Editing a nanobody against a plasmid stabilization protein

The target is a plasmid stabilization protein from Rhodobacterales: MAQRLIWSDRALDDLEEIVSYIEKDSPLYARNVARKMFARAEALIGQPGQGRCVPEYDGDKDVREVFVHRWRLIYAVYPDHIRIAAVIHGARLMENVKPL

The starting binder is a nanobody (VHH): EVQLVESGGGLVQPGGSLRLSCAASGFLMQYRYMSWVRQAPGKGLEWIGRIDYNDDVKYNPSLKSLVTISRDNSKNTLYLQMNSLRAEDTATYYCARSNELDRGYYGPLEGLAYWGQGTTVTVSS

A model of the two together, with the target as the first chain:
């Protein structure tokens, strides 16, 4: 069954912060990062299990991650959709992520 | 703070053309679904169309031949080009932003969380 892909408001805010930070030094690199983030998320459709389980998450949902460069693209897997919940730097822990 | 400000409205004769602008601040519009919606006097909201982060546009089928939605990401500004205007196109025109990107089922007006004040277009001889 085809899965629907949702980007949460929080994940889009995260992406905008990342892009804005990079753009100060390299507008071209910032655009490439954004493009790769969307492409990476699209690649989860049909294969949501490809990311590893987020190691610091101890809740009851299926929360996984894939990497784009040094950023963690954190997503939750539901029966009928994938929800991109946050985009955080690889050195940071998943804290205070809004409802998955 | 998220703000949307429409401009470019005014009086135009039937058959004329008009381009509306929506200046955004507090977010990067290129990564959001952005919509145009209009409301004729005494009528309900009518969705015009939506542009996604890939610059793909979906239009209300009844308006598709009359309007073009575009944006200039370097100016964080959304545009609505209207051609061959008729009296029935008289309305207040709003731009709006979605909270989420959901490629599944949404009603055309569902999920529009931030709205501008609108700009009024009057089509009259």
């Amino acid at each position: 069954m085809a899965q629907r892909l949702i980007w949460s408001d929080r994940a889009l805010d995260d992406l905008e912060e990342i892009v804005s930070y990079i753009e100060k030094d390299s507008p071209l690199y910032a655009r490439n990062v954004a493009r790769k983030m969307f492409a990476r998320a699209e690649a989860l459709i049909g294969q949501p299990g490809q990311g590893r389980c987020v190691p610091e998450y101890d809740g009851d949902k299926d929360v996984r991650e894939v990497f784009v460069h040094r950023w963690r693209l954190i997503y939750a897997v539901y029966p009928d959709h994938i929800r991109i919940a946050a985009v955080i730097h690889g050195a940071r822990l998943m804290e205070n992520v809004k409802p998955l | 703070e998220v703000q949307l400000v429409e401009s470019g409205g005014g009086l135009v004769q039937p058959g004329g053309s008009l381009r509306l602008s929506c200046a955004a601040s507090g977010f990067l519009m290129q990564y959001r679904y952005m919509s145009w919606v209009r409301q004729a006097p005494g009528k309900g909201l009518e969705w015009i169309g939506r542009i996604d982060y890939n610059d793909d546009v979906k239009y209300n089928p009844s308006l598709k031949s009359l309007v073009t939605i575009s944006r200039d990401n370097s100016k964080n500004t959304l545009y609505l080009q209207m051609n061959s205007l008729r009296a029935e196109d008289t309305a207040t025109y709003y731009c709006a932003r979605s909270n989420e990107l959901d490629r599944g089922y949404y009603g055309p007006l569902e999920g529009l969380a931030y709205w501008g004040q609108g700009t009024t277009v009057t089509v009259s001889s």

The site combines an acidic helical face of the target (D9, D13, E16, E23), hydrophobic helix residues (L12, V19, A34, F38) and strand residues including R4, I6, W7 and R83. The binder reaches it through its loops CDR1, CDR2 and CDR3. Numbering runs sequentially along each chain, with no antibody scheme. All structures and outcomes here are computed, and none is measured. Each round edits the parent sequence, meaning the best design so far.

1. What does R32E+L101D do to the starting binder? It brings a large predicted loss. In CDR1, R32 forms salt bridges with target D9, D13 and E16, while L101 in CDR3 lies against target W7, L12 and F38. The variant cannot be placed reliably. One new carboxylate would face acids and the other a hydrophobic patch, so either could be responsible.

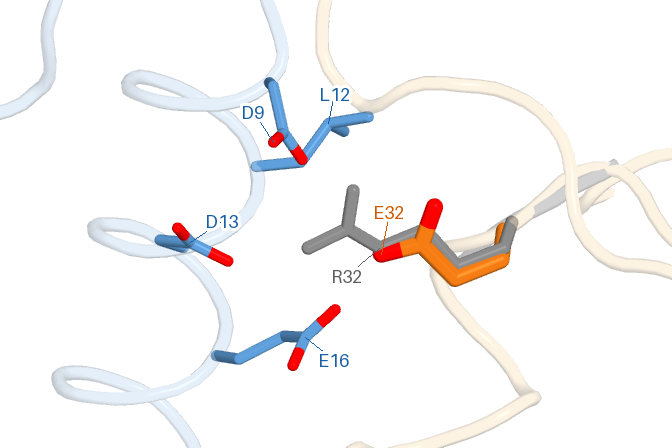
R32E is shown with the variant laid onto the earlier pose, the old side chain in gray, the new in orange, and target D9, L12, D13 and E16 in blue. The close-ups each come from a single predicted structure, whose polar contacts are dashed; the text counts only contacts that most of the models share.

2. How does Y31I+N99K compare with the parent sequence? The predicted effect is neutral, and neither edit is kept. In CDR1, isoleucine retains tyrosine's contact with target F38 but trades V19 and A34 for L15 and E16. In CDR3, lysine rests against target D9 as asparagine does. The pair seems to exchange one adequate arrangement for another.

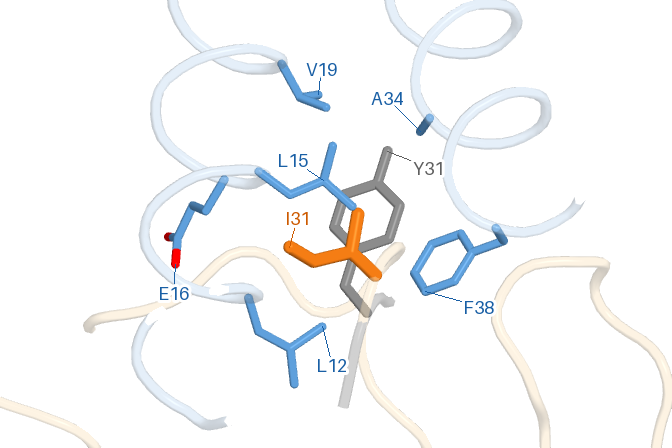
Y31I is shown among target L12, L15, E16, V19, A34 and F38.

3. What follows from L28E alone? It is predicted to impair binding greatly. L28 in CDR1 touches target E16 and hydrogen-bonds to it through the backbone, whereas the variant has no dependable pose. Glutamate could offer the same backbone bond, so the likely trouble is its negative charge beside the acidic helix.

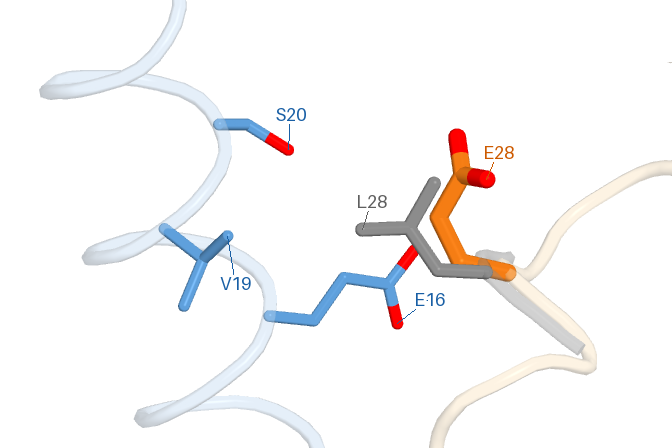
L28E is shown beside target E16, V19 and S20.

4. How does F27N+N99K+E100W+D102L fare? The modelled interface deteriorates sharply, leaving no trustworthy placement. Binder F27 only grazes target E16, but E100 and D102 in CDR3 pair with target R83 and R4, respectively. Replacing both acids with hydrophobic residues is a plausible cause, although no edit is isolated.

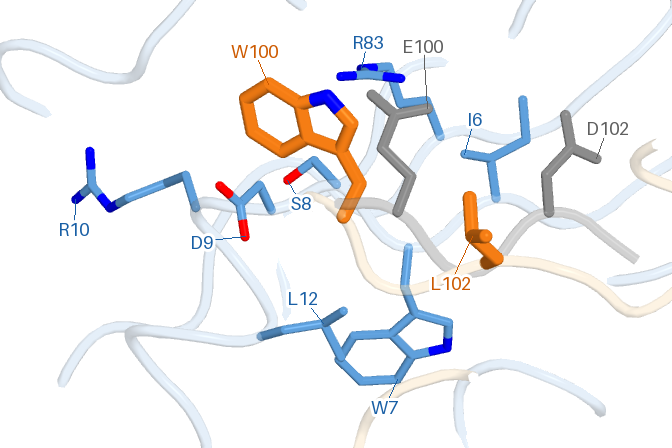
E100W+D102L is laid onto the earlier pose near target I6, W7, S8 and R83.

5. What is the effect of M29A+R32Y+E100S+L101I? The predicted effect is strongly negative, and the pose is uncertain. Binder M29 has no stable contact to lose, and isoleucine keeps position 101 hydrophobic. Suspicion falls more on R32Y and E100S, which remove the charges that pair with the target's acidic helix and R83.

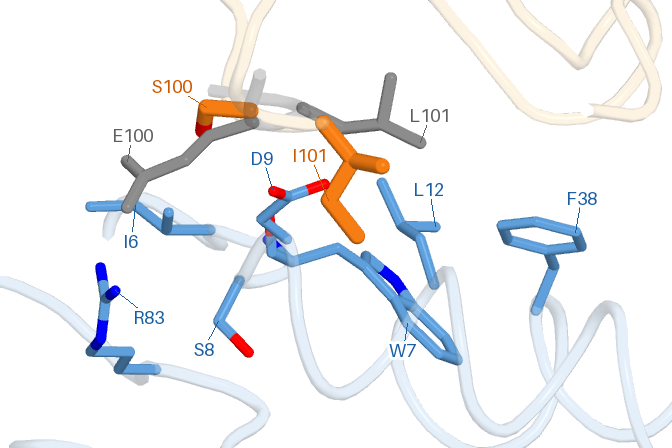
L101I+E100S is laid onto the earlier pose near target W7, L12, F38 and R83.

6. What happens with G104S? It gives a predicted gain and enters the parent sequence. Glycine at this CDR3 position scarcely reaches target R4, whereas serine sits against it and forms a hydrogen bond. As the only edit, it earns the credit, probably because a small polar side chain offers arginine a partner without crowding it.

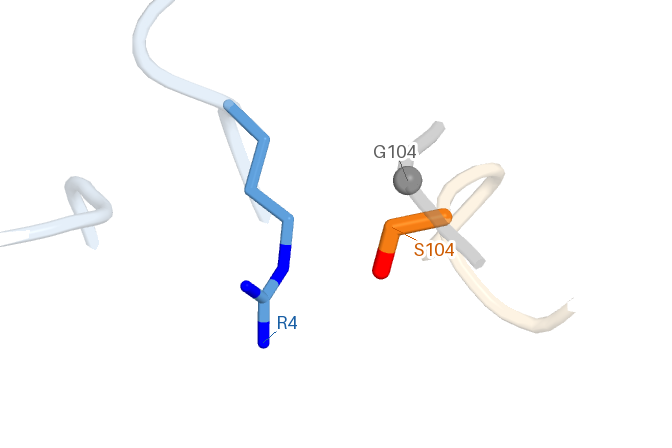
G104S is shown beside target R4.

7. Where does R32I+N99T+L101I+S104G stand? It is far inferior by the score and cannot be positioned with confidence. Isoleucine cannot replace the salt bridges of binder R32, and glycine removes the serine that bonds to target R4. Both probably matter, but their shares cannot be separated from those of the other edits.

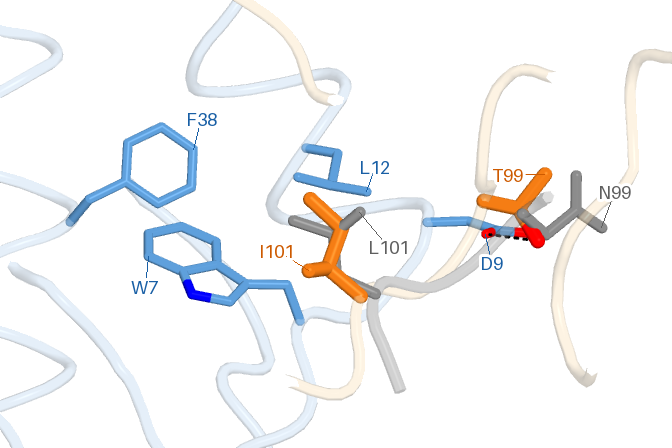
L101I+N99T is shown with target W7, D9, L12 and F38.

8. What comes of L28Y+Q30E+D52E+L101I? The modelled interface improves, and all four edits carry forward. Binder Y28 keeps the backbone bond to target E16, extends along V19, S20 and E23, and hydrogen-bonds to E23. Binder E30 forms a salt bridge with target R31, where glutamine has no regular partner. Position 52 in CDR2 stays out of contact, and I101 keeps its backbone bond to target W7 while losing F38. The new CDR1 contacts are the likeliest source of the gain.

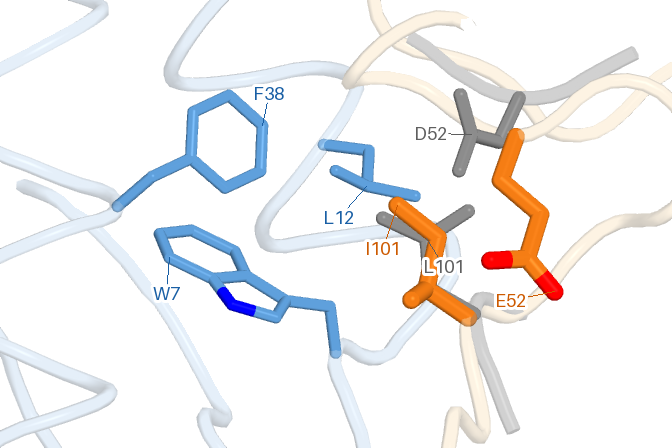
L101I+D52E is shown with target W7, L12 and F38.

9. What does Y53R+R103I change? It is predicted to improve binding, and the variant becomes the parent sequence. In CDR2, Y53 touches target F38, while arginine reaches both F38 and W7, plausibly because its long, cationic side chain suits aromatic rings. Binder I103 gives up a salt bridge with target E42. The pose also shifts: binder N99 hydrogen-bonds to target D9 and binder E100 to the backbone of target W7, while binder R97 loses its salt bridge with D9. Binder I101 now lies against target S8, R83 and P99.

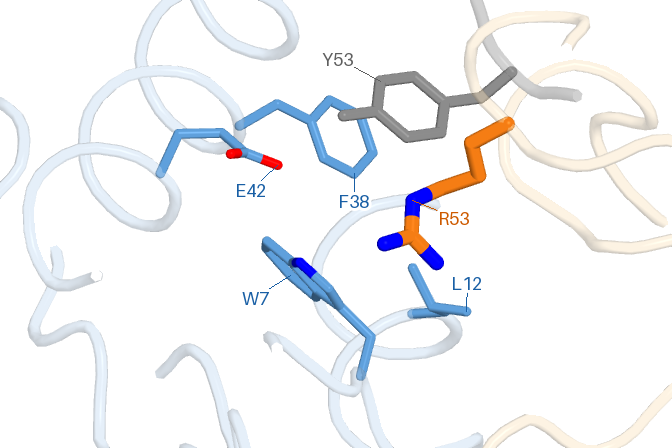
Y53R is shown among target W7, L12, F38 and E42.

10. How does Y28T+Y31N+R32I+R53K turn out? The result is a large predicted loss, with no reliable pose. CDR1 gives up the aromatic rings that cover target V19, A34 and F38, along with the arginine that pairs with the acidic helix. With CDR2 altered too, no single edit can be blamed.

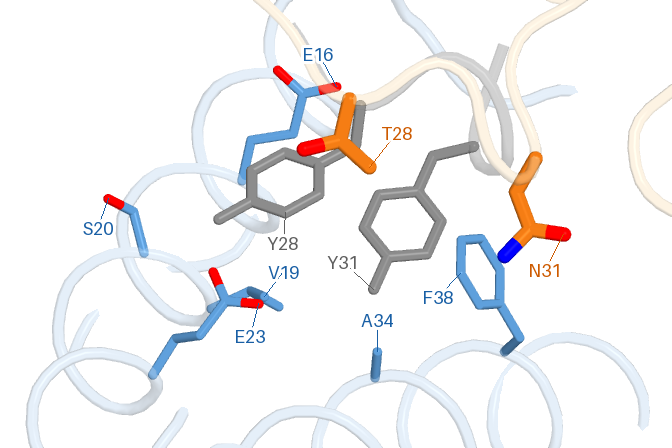
Y28T+Y31N is laid onto the earlier pose near target E16, V19, E23, A34 and F38.

11. What does R53Y do by itself? It is predicted to impair binding severely. Tyrosine keeps target F38 and adds a hydrogen bond to E42, but leaves W7. The binder moves, and its N99 and E100 lose their hydrogen bonds, although salt bridges to target D9 and R83 return. This isolates the value of R53 in the parent sequence and suggests that it supports the pose of the other loops.

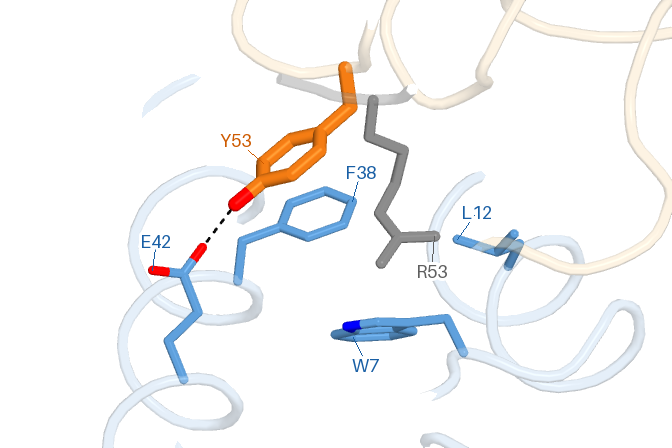
R53Y is shown among target W7, L12, F38 and E42.

12. What is the outcome of Y28L+R53Y+S104G+Y105N? The modelled interface deteriorates. Leucine keeps target E16 but loses V19 and E23, while the CDR3 edits remove hydrogen bonds from S104 to target R4 and from Y105 to target R83. Binder Y53 again misses target W7 as the pose shifts. The contacts do not explain why this costs less than R53Y alone.

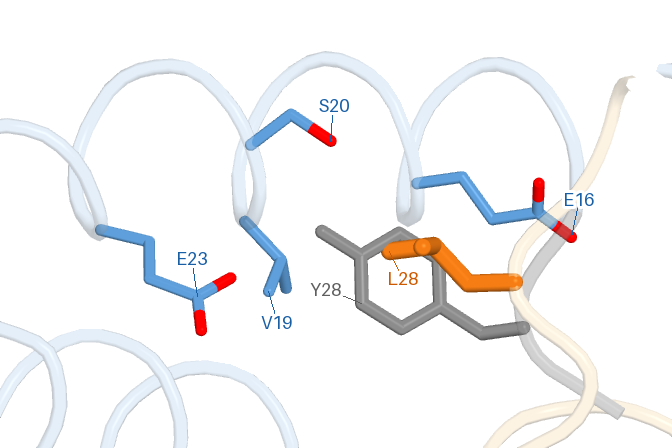
Y28L is shown along target E16, V19, S20 and E23.

13. Which way does R53Y+D55G go? Its predicted effect is negative. Position 55 in CDR2 makes no lasting contact as either residue, while Y53 repeats its pattern: target W7 is released, E42 gains a hydrogen bond and the binder moves. The loss is milder than with R53Y alone, for no reason evident in the contacts.

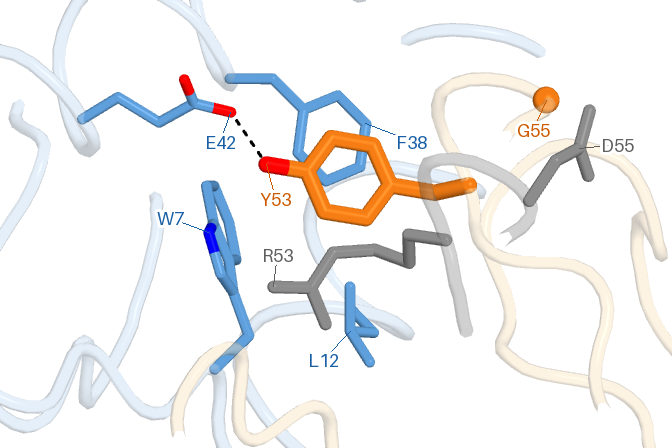
R53Y+D55G is shown with target W7, L12, F38 and E42.

14. And what of R53Y+Y105N? This variant is far inferior by the score. The same rearrangement appears, and the shorter asparagine loses the hydrogen bond from binder Y105 to target R83. Since R53Y alone already causes a large loss, this round says little about the worth of that bond.

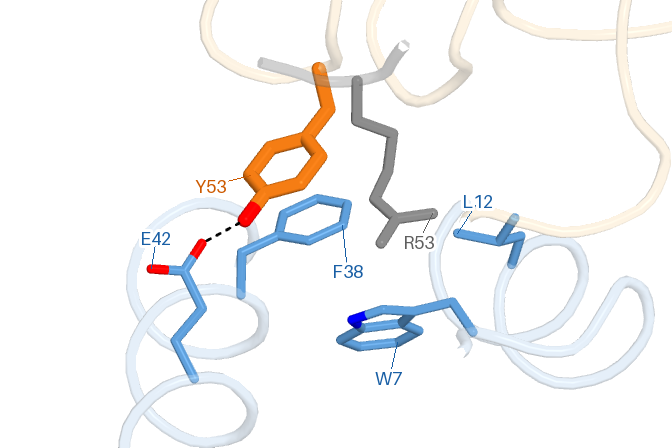
R53Y is shown beside target W7, L12, F38 and E42.

15. How does Y28L+R53Y+S104G+Y106P perform? It yields a predicted loss. As in round 12, binder position 28 lets go of target V19 and E23, position 53 of W7, and position 104 of R4. Neither tyrosine nor proline at CDR3 position 106 engages the target consistently, so the role of that edit is unresolved.

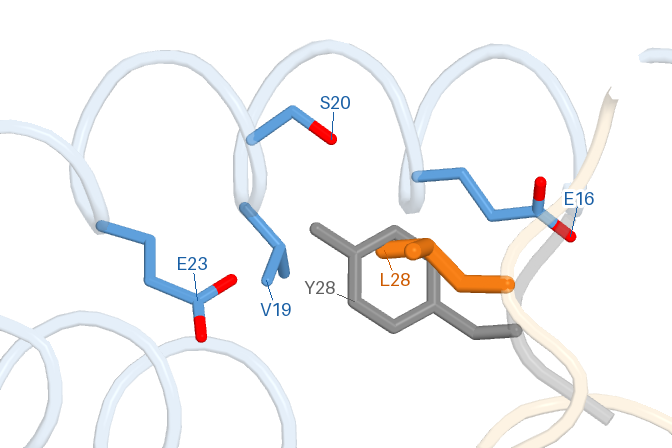
Y28L is shown with target E16, V19, S20 and E23.

16. What results from Y28F+R53K? The modelled interface deteriorates greatly. Phenylalanine retains target E16 and V19 but lacks the hydroxyl to bond with E23. Lysine keeps target F38 but loses W7, and the pose shifts. Positive charge alone may therefore be no substitute for arginine's flat guanidinium group, though either edit could contribute.

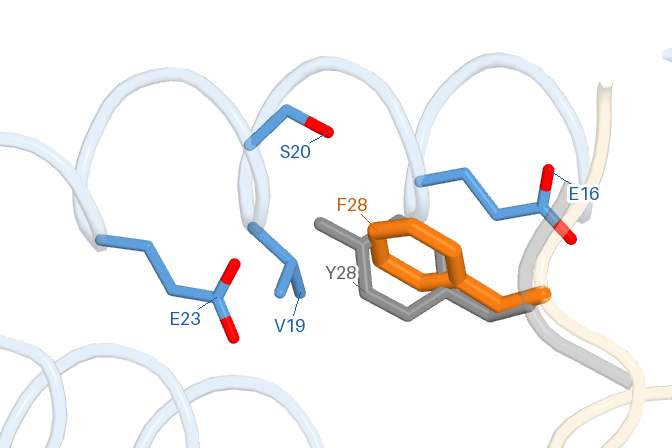
Y28F is shown along target E16, V19, S20 and E23.

17. How does the binder respond to E30Y+Y31L? The predicted effect is strongly negative. Binder Y30 replaces the salt bridge to target R31 with simple contact and bonds to target E23, while binder Y28 loses its own bond there. Binder L31 gains target L15 and V19 but leaves A34, and in the shifted pose R53 loses target W7. Because isoleucine at 31 is tolerated in round 2, E30Y is the stronger suspect, though that round has a different parent sequence.

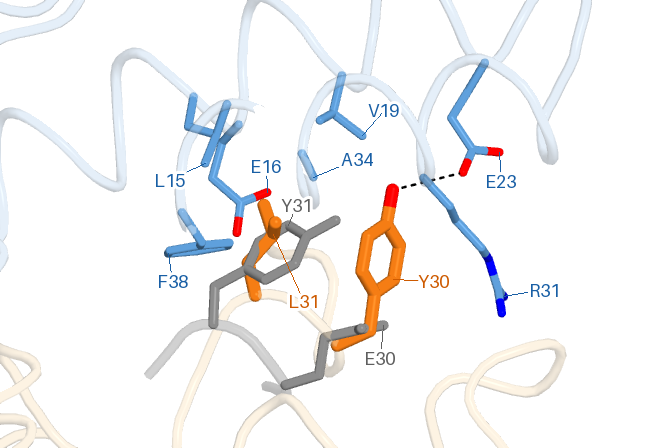
Y31L+E30Y is shown among target L15, E16, V19, E23, R31, A34 and F38.

18. What does N99Y+I101Y bring? Predicted binding is essentially unchanged, and the parent sequence stays. Binder Y99 still touches target D9 but forms no hydrogen bond, and Y101 loses isoleucine's contacts with target S8, R83 and P99. Binder S104 also loses its bond to target R4. A restored salt bridge between binder R97 and target D9 may partly compensate.

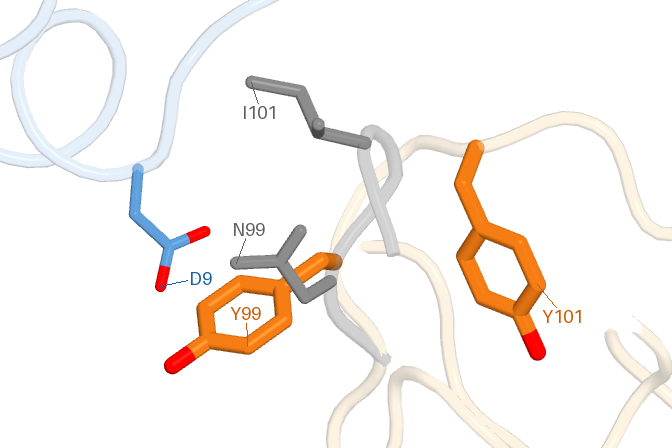
I101Y+N99Y is shown near target D9, with the old binder laid onto the new pose.

The best design is the one from round 9, far superior to the start by the score. It carries L28Y+Q30E+D52E+Y53R+L101I+R103I+G104S, and its interface is modelled with confidence.

Its sequence is: EVQLVESGGGLVQPGGSLRLSCAASGFYMEYRYMSWVRQAPGKGLEWIGRIERNDDVKYNPSLKSLVTISRDNSKNTLYLQMNSLRAEDTATYYCARSNEIDISYYGPLEGLAYWGQGTTVTVSS

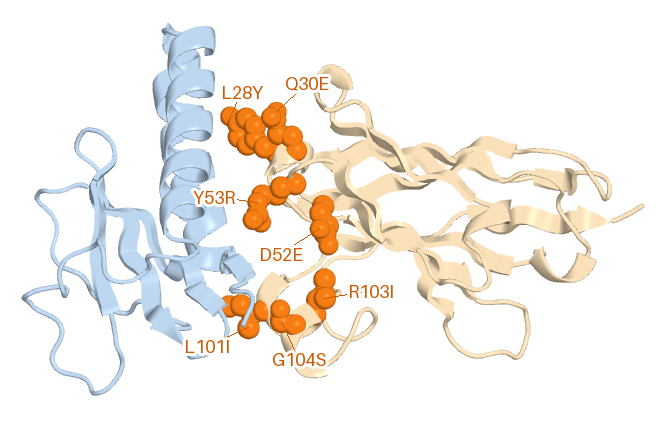
The whole final complex is shown with the target in pale blue, the binder in pale orange and the side chains that differ from the start as orange spheres.

Against this target, the predictions favor a CDR1 that matches the helices in both charge and shape. That means arginine at 32 for target D9, D13 and E16, tyrosine at 28 for V19 and E23, glutamate at 30 for R31, and a sizeable hydrophobic residue at 31 against F38. These preferences rest mostly on combined edits. Single edits give firmer support to arginine at binder position 53, against target W7 and F38, and to serine at 104, beside target R4. Elsewhere in CDR3, E100 and Y105 supply hydrogen bonds to target W7 and R83, while positions 99 and 101 appear more tolerant.

The predictions disfavor an acid at binder position 28, and every variant lacking R32 fares badly, though always with other edits present. Returning R53 to tyrosine is also best avoided. Even conservative replacements such as Y28F+R53K deserve caution, because a small local change can come with a shift across the whole modelled interface.